Student: The target is a DUF3572 domain-containing protein from Hyphomicrobiales: MTPEAAETLALEAISFIAGDEDLVAGLFDQTGMGVDELRDALGNADTVGQTLAGVLDYLLMNDEWVLNFAEQVNIAPEKVLSARVALPGGQHWGSI

The starting nanobody, numbered sequentially, is: EVQLVESGGGLVQPGGSLRLSCAASGYAIRNRDMGWYRQAPGKGREFVAAIEIGGSIEYADSVKGRFTISRDNSKNTVYLQMNSLRAEDTAVYYCAAPGPFNPGNLYWGQGTQVTVSS

A model of the two together, with the target as the first chain:
């Protein structure tokens, strides 16, 4: 999957999450971010890629959410993970 | 609610083996990086092993060739097979899983004690 296709899918994932009050609440609870913090991060070229990756990481925490999203946007569910892999960021494993 | 529960620790002689398990709930491990850390008394937490989303595996130099990380997606469980154990491997072993948005923000288990002693 190209990075551009992955970014598009992550933006669609934001729309999917925004359509479900429980998913929206969970996203903000897990991250400590509000709507304004998310909007600012998406509008910043230095952080947008990592922010889109974080949205997919949230969705990927639950297999049922992944299946429901994939059905909504008419893609194979494994494409969600493929999109995450194409985006920047990830855990830096090392000394804490 | 994300929960990580480690098990399989115990007392073992030098050169022995143990297999640690980390059972996850509220967190689908098939699509996520997963890792193991350890903490010896009076020291900070030290990286041991990780299995990444793309299937890449990383080991600390001190455990390469002796430890093997793996996962069973059907049981939502990560394993650490520890062979050729040494006294310096004595520690509490923690399973770790990254939260969204903050790569340094890890969910942690409660830990399992591994003691390597004659």

Tutor: Every structure and effect here comes from prediction rather than measurement.

Student: Would the Y27R, G104T and L106P variant hurt the binder's grip on the target?

Tutor: Yes, predicted binding weakens sharply. Originally, Y27 in CDR1 rests against target M61, while in CDR3, G104 grazes target Q91 and L106 meets Q91 and W93. The variant has no reliable pose. Replacing an aromatic ring and constraining the loop could both hurt, but their effects cannot be separated.

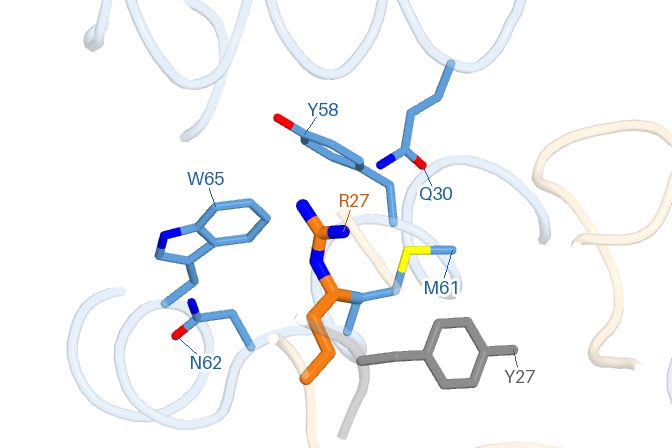
Y27R near target Q30, Y58 and M61, with the old side chain gray, the new one orange and target residues blue. These views use one predicted model apiece and draw its polar contacts as dashes; the description keeps to bonds found in a majority of the models.

Student: Tell me whether P100E, P103K and G104N together gain or lose affinity.

Tutor: They lose predicted affinity. In CDR3, P100 sits against target D57, Y58 and M61, and P103 touches target G90 and hydrogen-bonds to Q91 through its backbone. The new arrangement is uncertain. Removing two prolines may loosen the loop, and glutamate may be repelled by D57.

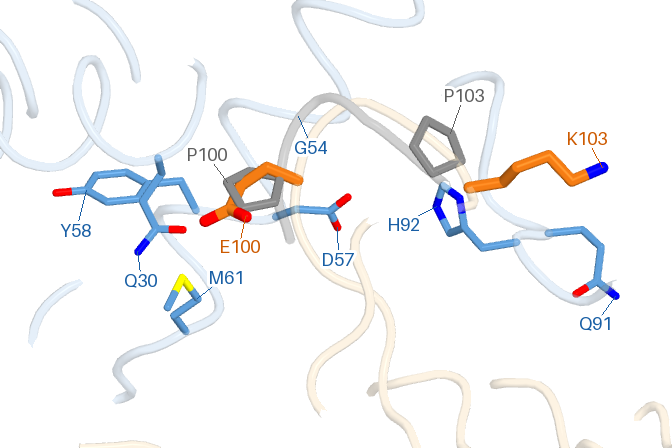
P100E and P103K near target D57, Y58, M61 and Q91.

Student: Is the I53V version a better binder than the incumbent?

Tutor: No, it is predicted to be poorer. I53 in CDR2 lies against the target's hydrophobic L81 and V85. Valine is one carbon shorter and might cover them less well, but the variant cannot be placed with confidence.

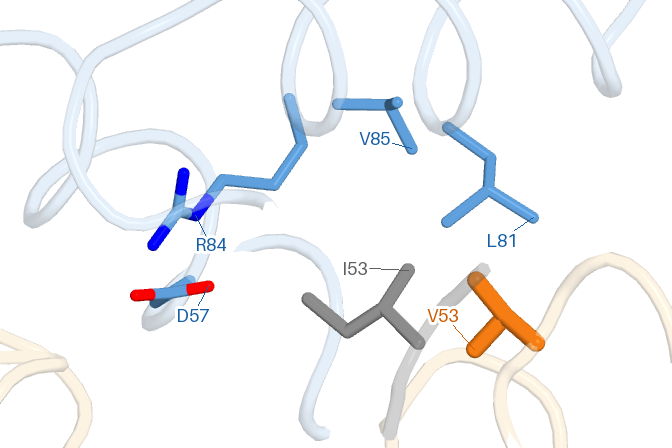
I53V near target L81 and V85.

Student: If the binder carried A28V, A96F and P103L, would binding get stronger?

Tutor: No, it is expected to weaken. A28 in CDR1 shares a backbone hydrogen bond with target M61, A96 at the base of CDR3 skims target W93, and P103 meets target G90 and Q91. All three side chains grow, so crowding is possible, but no dependable pose identifies a cause.

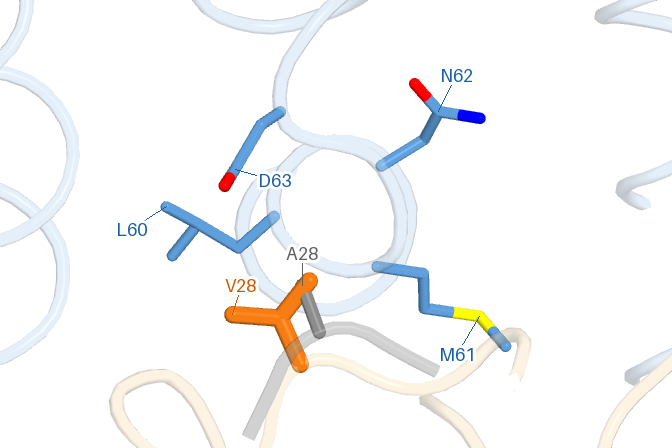
A28V near target M61, N62 and D63.

Student: What does A28K do to the strength of the complex?

Tutor: It weakens the modelled complex and leaves the pose uncertain. Lysine could in principle pair with nearby target D63, but A28 holds target M61 backbone to backbone, and that close approach may favor a small side chain.

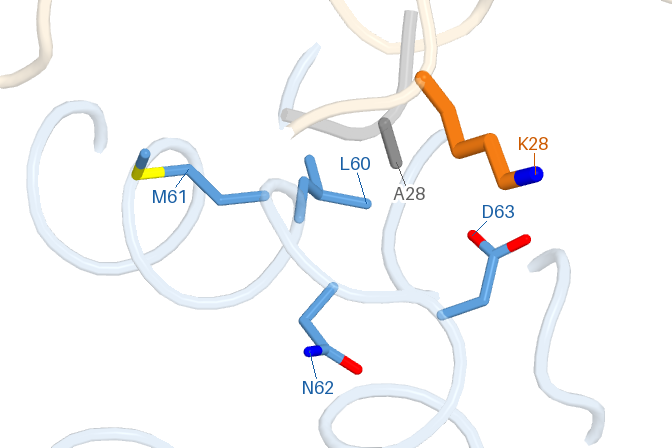
A28K near target M61 and D63.

Student: If E52K were the only difference, would binding remain the same?

Tutor: No, predicted binding increases, so this becomes the incumbent. Both glutamate and lysine at this CDR2 position only brush target W93. Elsewhere, binder D33 gains a hydrogen bond to W93, and binder A96 settles against it. Reversing the charge may suit this acidic target, though no new salt bridge appears.

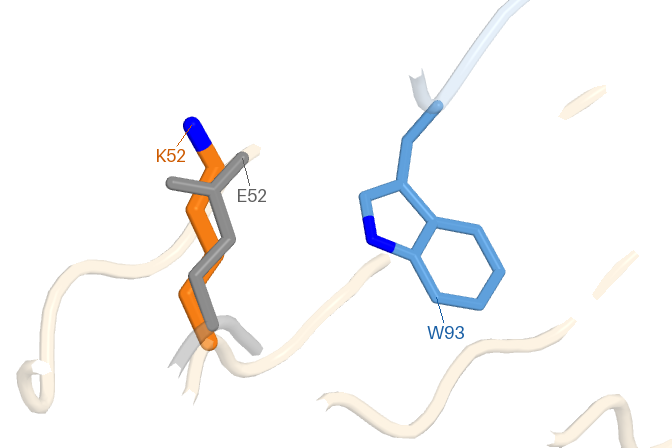
E52K near target W93.

Student: With K52 in place, would I53V hurt the binder's grip?

Tutor: Yes, predicted binding falls steeply. I53 still covers target L81 and V85 in the incumbent, and valine again yields no trustworthy pose. K52 does not appear to compensate for the shorter side chain.

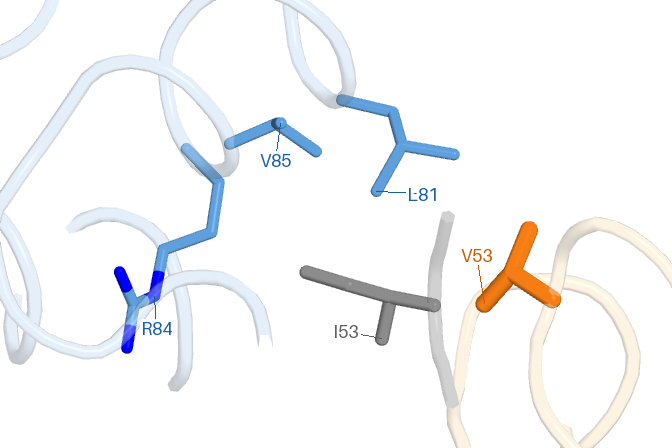
I53V near target L81, R84 and V85.

Student: Do G26N, F101Y and N102Y together gain or lose affinity?

Tutor: They lose a great deal of predicted affinity. G26 in CDR1 grazes target M61, and N102 in CDR3 has no stable partner. Its neighbor F101 nestles among target L27, T31, T51, G54 and V55. A tyrosine hydroxyl might fit poorly in that largely nonpolar site, but with three substitutions and an unresolved pose, that remains a guess.

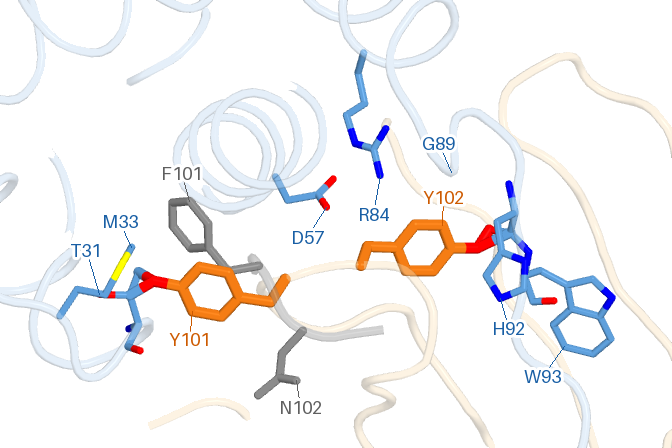
F101Y and N102Y near target T31, M33, D57 and W93.

Student: Is the I53T version a better binder than the incumbent?

Tutor: No, it is predicted to be far poorer, with no convincing pose. Threonine is shorter than isoleucine and brings a hydroxyl toward target L81 and V85, which presumably prefer a hydrocarbon partner.

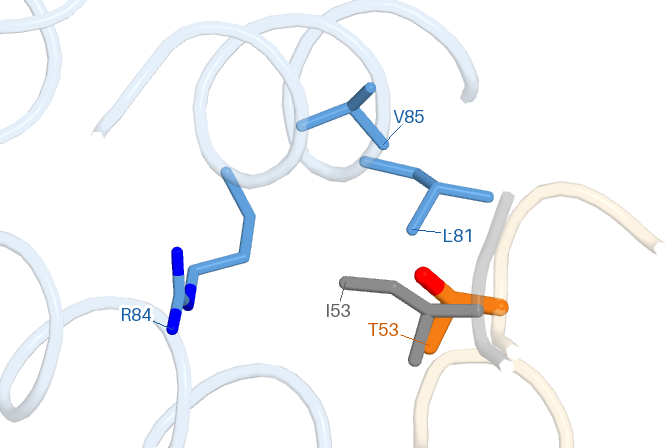
I53T near target L81 and V85, with the variant laid onto the earlier design's pose.

Student: If the binder carried only P103L on top of the incumbent, would binding get stronger?

Tutor: No, predicted binding stays about the same, and we keep the incumbent. Proline touches target G90, whereas leucine just reaches target T31, and binder P100 picks up target Q30. This exchange suggests that proline is not essential at 103.

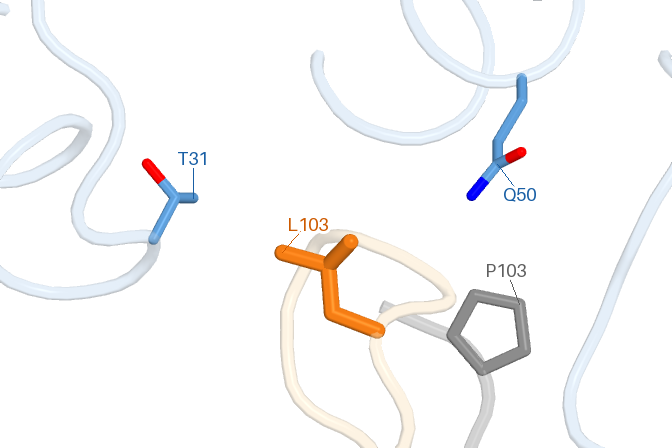
P103L near target T31 and Q50, with the old binder laid onto the new pose.

Student: What does R32H do to the strength of the complex?

Tutor: It greatly strengthens the modelled complex and joins K52 in the incumbent. R32 in CDR1 contacts target D57 and L60, forming a salt bridge with D57. Histidine gives up that bridge but keeps both contacts, adds target M61 and hydrogen-bonds to the L60 backbone. Binder N31 also bonds to that backbone, while P100 gains target T31 and F101 gains target L38. The compact ring may let both loops seat more closely, outweighing the lost charge pair.

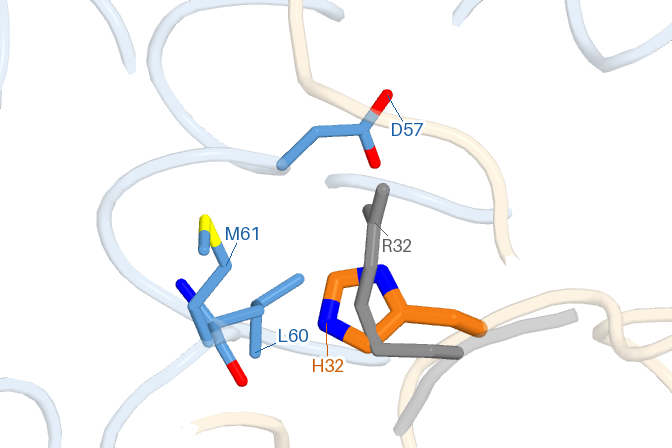
R32H near target D57, L60 and M61.

Student: If Y27I were the only difference from this incumbent, would binding remain the same?

Tutor: No, predicted binding decreases sharply. Tyrosine lies against target M61, which isoleucine scarcely reaches. Binder P103 gains target G90, but P100 and F101 lose their new contacts with target T31 and L38. A broad aromatic face suits methionine's flexible, sulfur-containing side chain, and hydrophobicity alone seems insufficient.

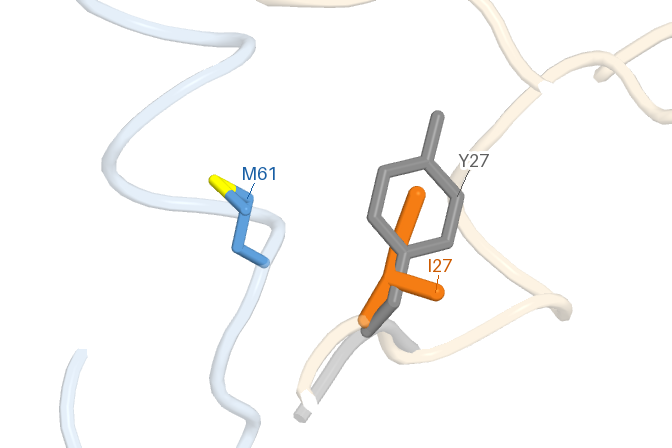
Y27I near target M61.

Student: Would A28L hurt the binder's grip?

Tutor: Yes, it is expected to weaken binding severely. Leucine touches target M61, N62 and D63, but alanine's backbone hydrogen bond to M61 is gone, as is the bond from binder N31 to target D63. As with lysine, bulk may disturb the close fit of CDR1.

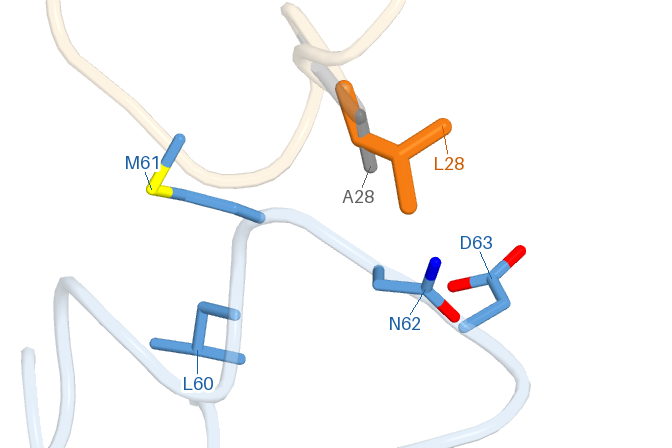
A28L near target M61, N62 and D63.

Student: Tell me whether A50W gains or loses affinity.

Tutor: It loses predicted affinity. A50 in CDR2 sits against target W93, whereas tryptophan meets target H92. Binder D33 and Y37 both lose their contacts with W93's side of the site, D33 shifting to target Q91, and binder P103 touches W93 instead. Alanine probably leaves room for the target's ring, which a second tryptophan displaces.

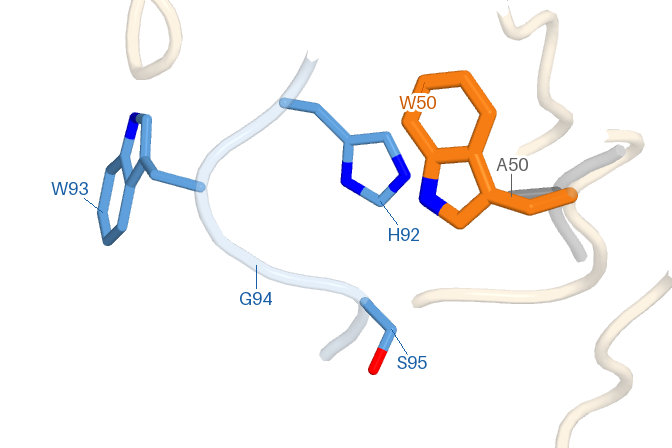
A50W near target H92, W93 and G94.

Student: Is the version with I53V, G99I and L106F a better binder than the incumbent?

Tutor: Yes, it is predicted to be far better, and all three are carried forward. In CDR3, I99 reaches target T31, where glycine had no lasting contact, and F106 keeps leucine's partners, target Q91 and W93. Binder N102 gains a hydrogen bond to the T31 backbone, and Y107's bond to target Q30 moves to that residue's backbone. V53 retains target L81 but loses V85. Valine's earlier losses therefore seem to depend on context, although this variant cannot show whether it helps or is merely tolerated.

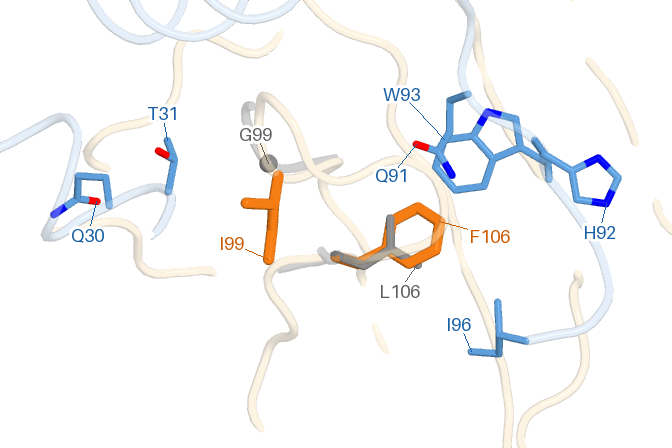
L106F and G99I near target Q30, T31, Q91 and W93.

Student: If the binder went back to glycine with I99G, would binding get stronger?

Tutor: No, it is predicted to weaken, so I99 stays. Glycine loses target T31, binder N102 loses its bond to the T31 backbone, and Y107 returns to its earlier bond with target Q30. This isolates a contribution from isoleucine, which probably both covers T31 and steadies the loop.

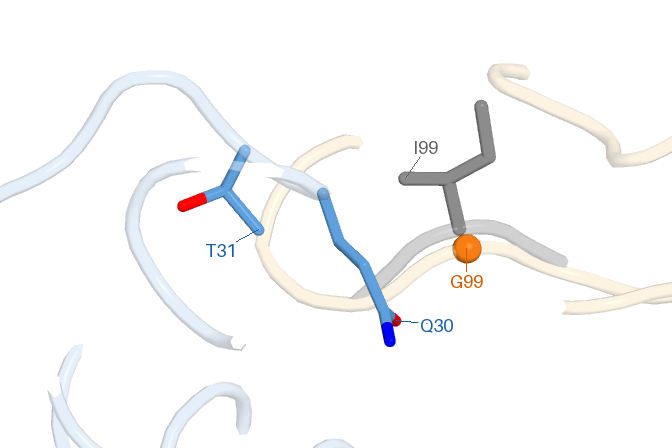
I99G near target Q30 and T31.

Student: Which design comes out best overall?

Tutor: The one carrying R32H, E52K, I53V, G99I and L106F, with a confident pose and much stronger predicted binding than the start: EVQLVESGGGLVQPGGSLRLSCAASGYAIRNHDMGWYRQAPGKGREFVAAIKVGGSIEYADSVKGRFTISRDNSKNTVYLQMNSLRAEDTAVYYCAAPIPFNPGNFYWGQGTQVTVSS

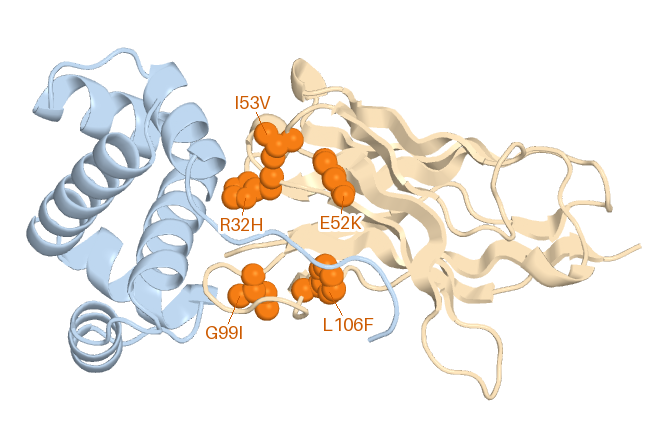
The whole final complex, with the target pale blue, the binder pale orange and side chains that differ from the start as orange spheres.

Student: What does this target want from a binder?

Tutor: The predictions favor nonpolar CDR3 side chains against the target's helices: I99 on T31, P100 against Y58 and M61, and F101 among L27, M33 and V55. Binder N102 and Y107 add hydrogen bonds to the backbone of target T31 and Q30.

Around target L60 and M61, they favor an aromatic at binder position 27, a small residue at 28 and histidine over arginine at 32, with N31 supplying hydrogen bonds. Target L81 suits a hydrophobic partner at 53, and lysine is preferred to glutamate at 52.

Target W93 is cradled by binder D33, Y37, F47, A50, P98 and F106, while framework residues Y37, R45 and W108 meet target I96. The predictions argue against bulk at 28 or 50, losing the ring at 27 and placing threonine at 53, and they accept valine there only alongside other substitutions.